# Recognition of a Nocardia hydrolase by a minibinder

The target is an alpha/beta fold hydrolase from Nocardia farcinica, possibly one domain of the full protein.

Target sequence: SLGGWIAIELALRGRASSVCALSPAGFWNPGGHGQTAAVRKLRRLGALTRATHRVQPLVFCSATIRRLAMRDIACHADRLTPAQALTAATDLVECAATEDLLATDEYISAVPDLPCPITLAWSGADAILPPEVNGRIARERLPQARFEILPGVGHVPMIDDPELVAATILATTGTAVPGPHRA

Its site combines helical surfaces, beta strands and neighboring loops. The binder is a miniprotein of 66 residues.

Starting sequence: MSLMERLLELVLRKAKDNAEKNPDPLDLKSLKEDDGVRVYPLKTPDGPSHYALSSGWPAFFAVVRL

Predicted starting complex, target first:
Amino acid sequence: SLGGWIAIELALRGRASSVCALSPAGFWNPGGHGQTAAVRKLRRLGALTRATHRVQPLVFCSATIRRLAMRDIACHADRLTPAQALTAATDLVECAATEDLLATDEYISAVPDLPCPITLAWSGADAILPPEVNGRIARERLPQARFEILPGVGHVPMIDDPELVAATILATTGTAVPGPHRA
Amino acid sequence: MSLMERLLELVLRKAKDNAEKNPDPLDLKSLKEDDGVRVYPLKTPDGPSHYALSSGWPAFFAVVRL
């Protein structure tokens, strides 16, 4: 999401020599469906999180409640411990960068020639930034980036398949030294 | 100043401060979670120049080589 957008922008400014971005934010038309749908879902999740804050330590003891409450960001949030789920919910509402992201009119423009290797590793079950919407825009804007679908994982793929995420990162780190647009 | 310019400056400053304050780039204890953006140096086969970037989640959303 935002971290992936930051990493891509670092690369575009010549401040990075390689990037592996996981379902990055910023691939939308400002005010378009790909942005407003994502913003609406994150605002609903934030509102639910704030409304239930005082009862979360108790209700997050239920694996079923964790899976249901976080289903837009993970397929298997039941795999989080209650403490991890509470931390994730707290981070969502207390992250100042999230508020700025929800209000932005900024986006990633088309870049035909990449200054370094960029891999776009897109979660196949991403309900916040769907690959068919935002992933399609990313492929159009960064045609030289490696685009791959991570099967069976939601917006936060580390929750659903941390081994797949680790393998993806290691594969892209090993291929970073030559420029990807030259190979 | 645009949102992205502020965030880029923040990430670059956190990476520089971590390197100067602690020459071991794998020492996560020196990172602070301000503004909701987290910068984690990674121990990778390519050495200490890789960083995981997180936007306030318990995990990261990018690995970047600076």
């Amino acid at each position: 999401s935002l971290g992936g957008w930051i990493a891509i922008e670092l690369a575009l400014r010549g401040r990075a020599s390689s990037v592996c971005a996981l379902s990055p934010a910023g691939f939308w038309n400002p005010g378009g469906h790909g942005q407003t749908a994502a913003v609406r879902k994150l605002r609903r999740l934030g509102a639910l999180t704030r409304a239930t804050h005082r009862v979360q330590p108790l209700v997050f003891c239920s694996a079923t409640i964790r899976r249901l409450a976080m289903r837009d960001i993970a397929c298997h949030a039941d795999r989080l411990t209650p403490a991890q789920a509470l931390t994730a919910a707290t981070d969502l509402v207390e992250c100042a960068a999230t508020e700025d992201l929800l209000a932005t009119d900024e986006y990633i423009s088309a870049v035909p020639d990449l200054p370094c290797p960029i891999t776009l590793a897109w979660s196949g079950a991403d309900a916040i930034l769907p690959p068919e919407v935002n992933g399609r825009i990313a492929r159009e804007r960064l045609p030289q980036a490696r685009f791959e679908i991570l099967p069976g994982v939601g917006h936060v793929p580390m929750i659903d398949d941390p081994e797949l995420v680790a393998a993806t990162i290691l594969a892209t780190t090993g291929t970073a030294v030559p420029g990807p647009h030259r190979a | 100043m645009s949102l992205m310019e502020r965030l880029l400056e923040l990430v670059l400053r956190k990476a520089k401060d971590n390197a100067e304050k602690n020459p071991d780039p794998l020492d996560l204890k020196s990172l602070k979670e301000d503004d909701g953006v987290r910068v984690y140096p990674l121990k990778t086969p390519d050495g200490p120049s890789h960083y995981a970037l997180s936007s306030g989640w318990p995990a990261f959303f990018a690995v970047v080589r600076l």

All structures and outcomes here are computed predictions, unverified by measurement. Each trial mutates the current lead, initially the starting design.

## Trial 1: F61S

Binder F61, in the third strand, touches target S1 and G3 and pairs backbones with L22. The variant's predicted grip is about as tight as before, and the lead stands. Serine keeps the pairing and hydrogen-bonds to the target's G3 backbone, perhaps offsetting the lost ring.

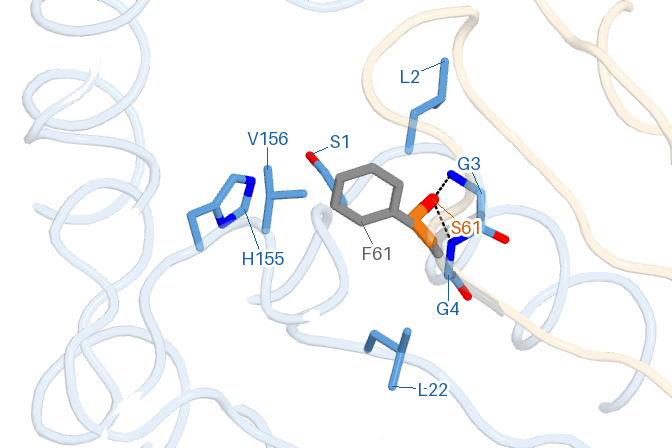
F61S near target S1, G3 and L22, with the old side chain gray, the new one orange and target residues blue. Throughout, dashed lines are the polar contacts of just the one model drawn; the text counts only contacts that most of the models share.

## Trial 2: L66S

The binder's terminal L66 grazes target L10, R15 and A16. Carrying L66S, it probably binds no differently from the current lead, which is kept. The binder repositions and serine remains peripheral, suggesting that leucine contributes little.

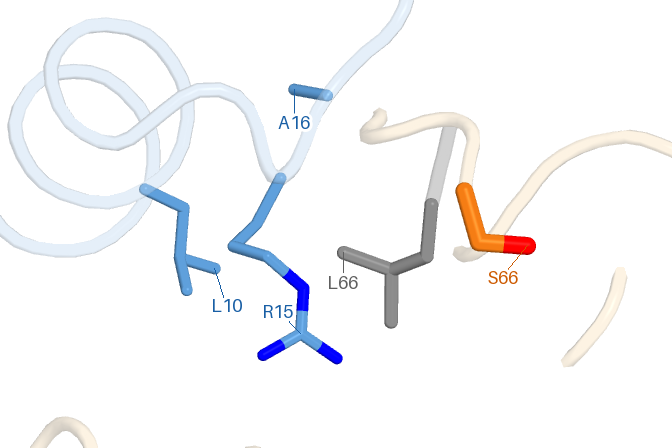
L66S near target L10, R15 and A16.

## Trial 3: M4Q

M4, in the binder's first helix, lies against target W5, I6 and E9, and its backbone hydrogen-bonds to E106. Predicted affinity falls, and the mutation is dropped. No reliable bound arrangement emerges; plausibly, a polar amide is costly to bury beside tryptophan and isoleucine.

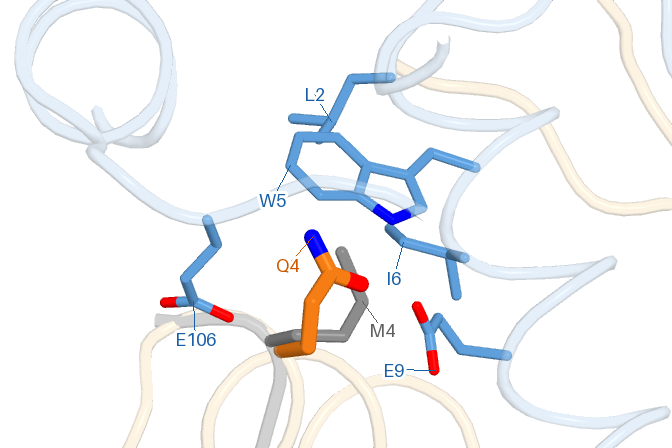
M4Q near target W5, I6, E9 and E106.

## Trial 4: W57F

Binder loop residue W57 contacts target A88 and V156. W57F presumably leaves binding on par with the current lead and is not adopted. Phenylalanine meets target I73, L92 and V156, so a smaller ring appears sufficient for this nonpolar patch.

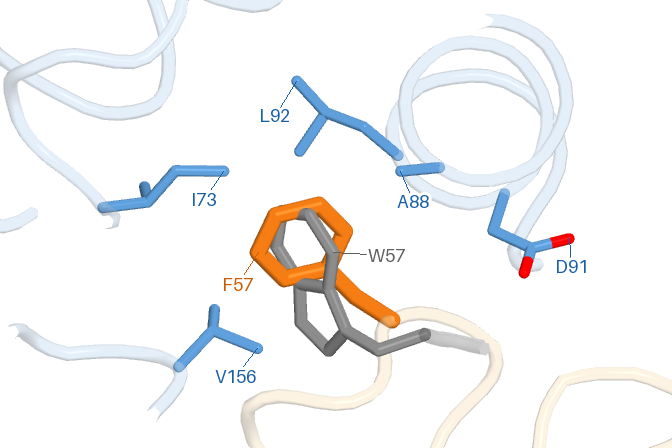
W57F near target I73, A88, L92 and V156.

## Trial 5: D35E and F61S

Binder loop residue D35 shares a backbone hydrogen bond with target A97, while F61 covers target S1 and G3. The modelled grip is essentially unchanged, so the lead stays. Serine bonds to the target's G3 and G4 backbone. Glutamate keeps the A97 bond but approaches target D100, where repulsion could offset any gain.

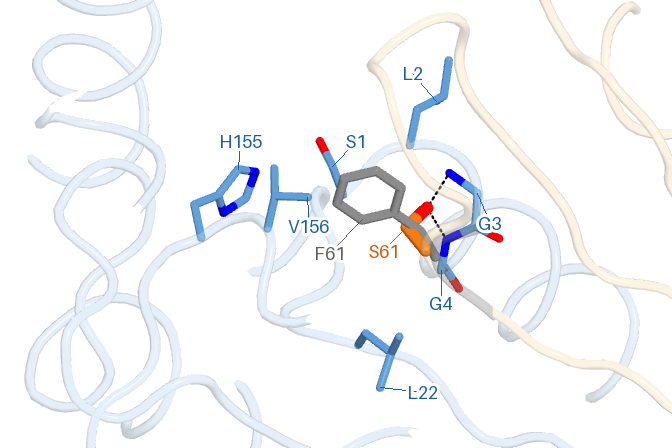
F61S near target S1, G3, G4 and L22.

## Trial 6: L3F, M4I and R65G

Binder helix residues L3 and M4 touch target D100 and the W5 patch, respectively; strand residue R65 rests against target S17. The triple mutant probably binds much like the current lead and is set aside. Phenylalanine adds target L2 and L101, isoleucine retains W5 and E9, and glycine preserves the backbone bonds to S17 and S18. Gains and losses may cancel.

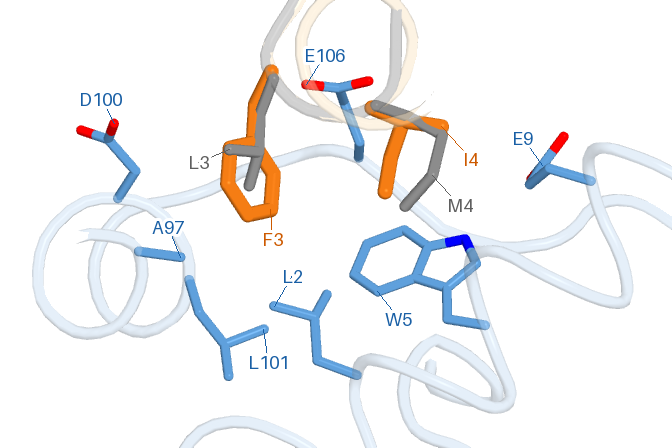
L3F and M4I near target L2, W5, D100 and L101.

## Trial 7: F61Y and A62R

Beside binder F61 and its backbone bond to target L22, A62 skims target residues including C20 and A21. Predicted affinity is similar, leaving the lead in place. Tyrosine meets target G3 and A7, and arginine reaches T173, possibly compensating for lost backbone bonds to L22, C20 and S17.

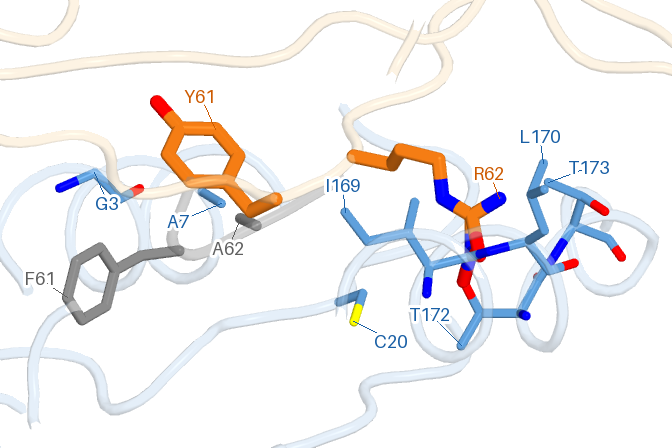
F61Y and A62R near target G3, A7 and T173, with the old binder superimposed on the new pose.

## Trial 8: L8M, D46P and F60S

Binder helix residue L8 touches target I6, E9, L10 and R13. In the binder's loops, D46 has no steady partner and F60 contacts target L22 and I169. Binding presumably matches the current lead, which is retained. Methionine loses target I6, proline gains T173, and serine turns to S1 and the L2 backbone. Binder R38 loses its salt bridge to target D91. The contacts do not explain this tolerance.

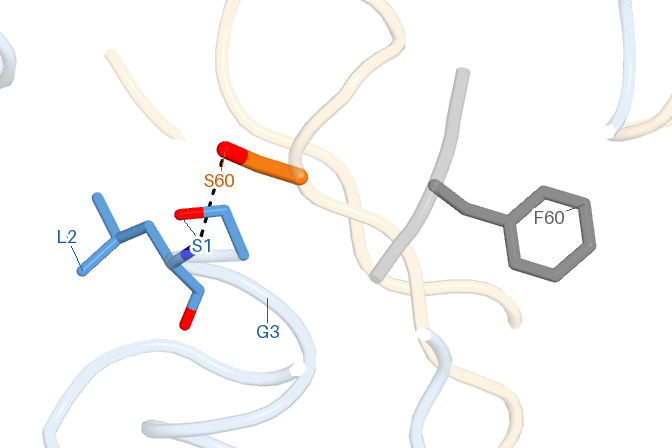
F60S near target S1, L2 and G3, with the old binder superimposed on the new pose.

## Trial 9: H50D, F61L and V63A

Binder strand residue H50 touches target T173, while F61 and V63 pair with target L22 and C20. The computed grip is about the same, and the lead holds. Both pairings disappear and aspartate scarcely reaches T173. Leucine against target L22 and M158 may compensate, while alanine keeps I169.

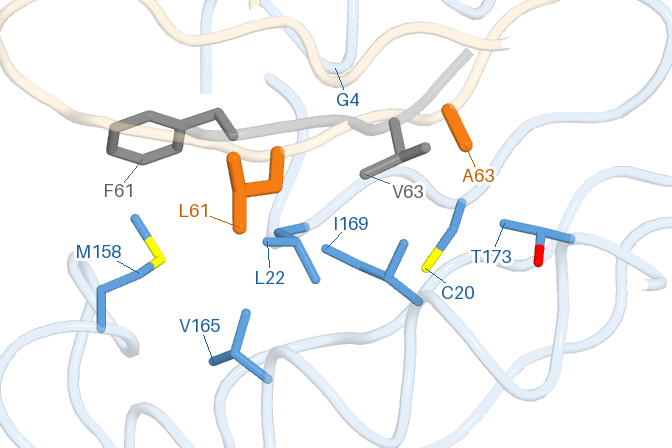
F61L and V63A near target C20, L22, M158 and I169.

## Trial 10: L53N and F61M

L53, in the binder's second strand, covers target G3, I6 and A7; F61 also touches G3. This variant probably binds as well as the current lead, without replacing it. Asparagine finds no steady partner, but the binder moves and methionine takes over V63's contacts with target C20 and I169. A shifted strand register may absorb the change.

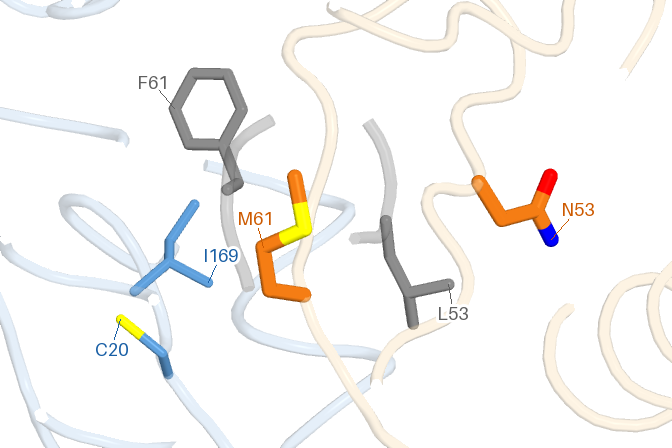
F61M and L53N with target C20 and I169, the old binder superimposed on the new pose.

## Trial 11: D35L and L66N

Binder D35 bonds to the target's A97 backbone, and L66 lies loosely near target R15. Expected affinity is similar, and neither mutation is kept. The binder settles differently, losing the A97 bond, and neither new residue engages closely. That bond therefore seems dispensable.

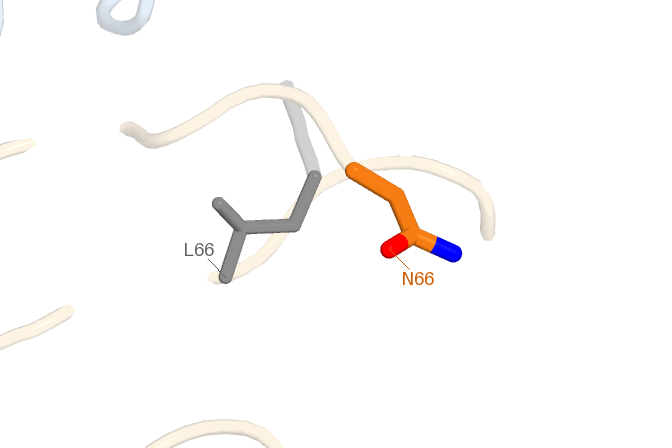
L66N, with the old binder superimposed on the new pose and no target residue near enough to draw.

## Trial 12: M4I, T44L and F61S

Binder M4 contacts target W5, I6 and E9, loop residue T44 has no steady partner, and F61 touches target S1 and G3. Together the mutations presumably make binding superior, and this variant becomes the current lead.

Isoleucine meets target W5, E9 and E106, while leucine brushes I169, L170 and T173. Serine hydrogen-bonds to the backbone of target S1, G3 and G4, where the glycines likely leave room for a small hydroxyl group. M4I and F61S have both appeared in neutral variants, but T44L is untested alone, so credit belongs to the combination.

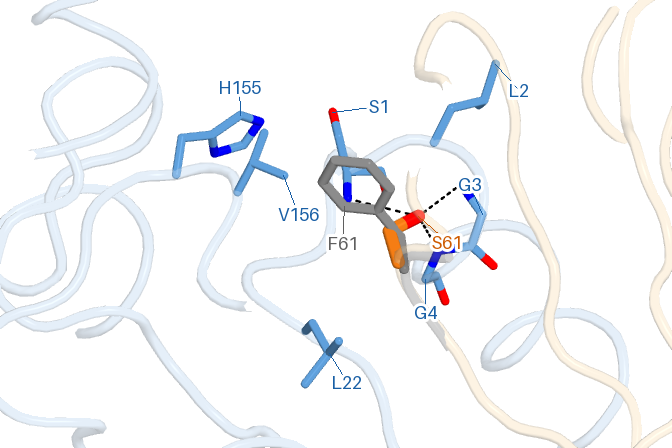
F61S near target S1, G3, G4 and L22.

## Trial 13: L3F and R65G

Binder L3 now touches target D100 and L101, and R65 pairs with target S17 and S18. The predicted grip is looser, and the pair is rejected. Phenylalanine adds target L2 and glycine keeps the pairing, but binder I4, D34 and D46 lose packing against target E106, C95 and T173, respectively. Glycine's flexibility may destabilize the strand, although both mutations are tolerated in trial 6.

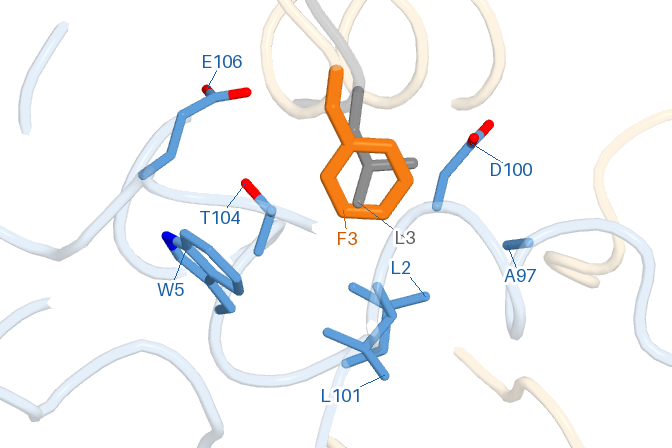
L3F near target L2, D100, L101 and E106.

## Trial 14: L53I and W57F

In the current lead, L53 contacts target I6 and A7, and W57 contacts target L42, I73 and L92. Carrying both mutations, the binder is probably stronger, and it becomes the lead. Isoleucine lies against target G3 and A7, phenylalanine against I73 and V156. Some contacts elsewhere vanish, so the gain is not obvious from the interface. Beta-branched isoleucine may suit the strand, but neither mutation is isolated on this lead.

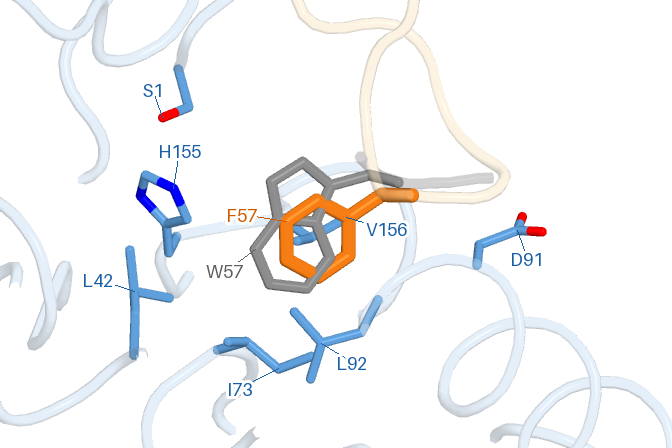
W57F near target L42, I73, L92 and V156.

## Trial 15: L3F

Binder L3 touches target D100, and its backbone bonds to E106. Predicted affinity rises, and L3F is carried forward. The ring keeps both contacts and extends to target L2 and L101, probably filling nonpolar space more fully, while binder I4 gains target I6. This casts suspicion on R65G in trial 13, though the leads differ.

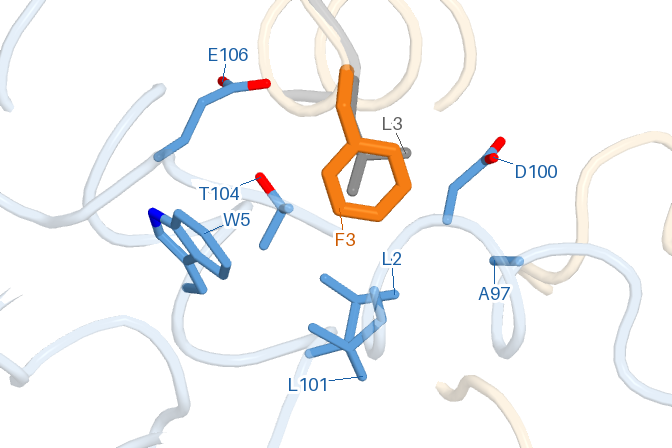
L3F near target L2, D100, L101 and E106.

## The design with L3F, M4I, T44L, L53I, W57F and F61S

The best design combines trials 12, 14 and 15 and is predicted to bind far better than the start, with a confidently modelled interface.

Final sequence: MSFIERLLELVLRKAKDNAEKNPDPLDLKSLKEDDGVRVYPLKLPDGPSHYAISSGFPAFSAVVRL

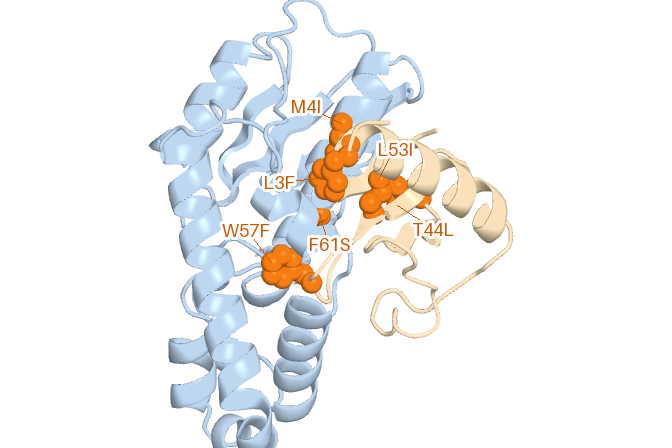
The final complex, with the target pale blue, the binder pale orange and mutated side chains as orange spheres.

## What the target wants

The predictions favor a nonpolar face on the binder's first helix: an aromatic ring at position 3 for target L2 and L101, a hydrophobic residue at 4 for target W5 and I6, and aliphatic residues at 7, 8, 11 and 12. Binder E5, R6 and E9 border this face with salt bridges to target R13, D100 and R15, respectively.

Binder positions 61, 63 and 65 pair with the target's strand from S17 to L22. Position 61 tolerates varied side chains, with serine offering hydrogen bonds to the target backbone around G3. The favored combination also has leucine at 44, isoleucine at 53 and phenylalanine at 57, the last against target I73, L92, H155 and V156. These choices and S61 show a benefit only alongside other mutations.

The predictions argue against polar glutamine at binder position 4 and, less certainly, glycine at 65.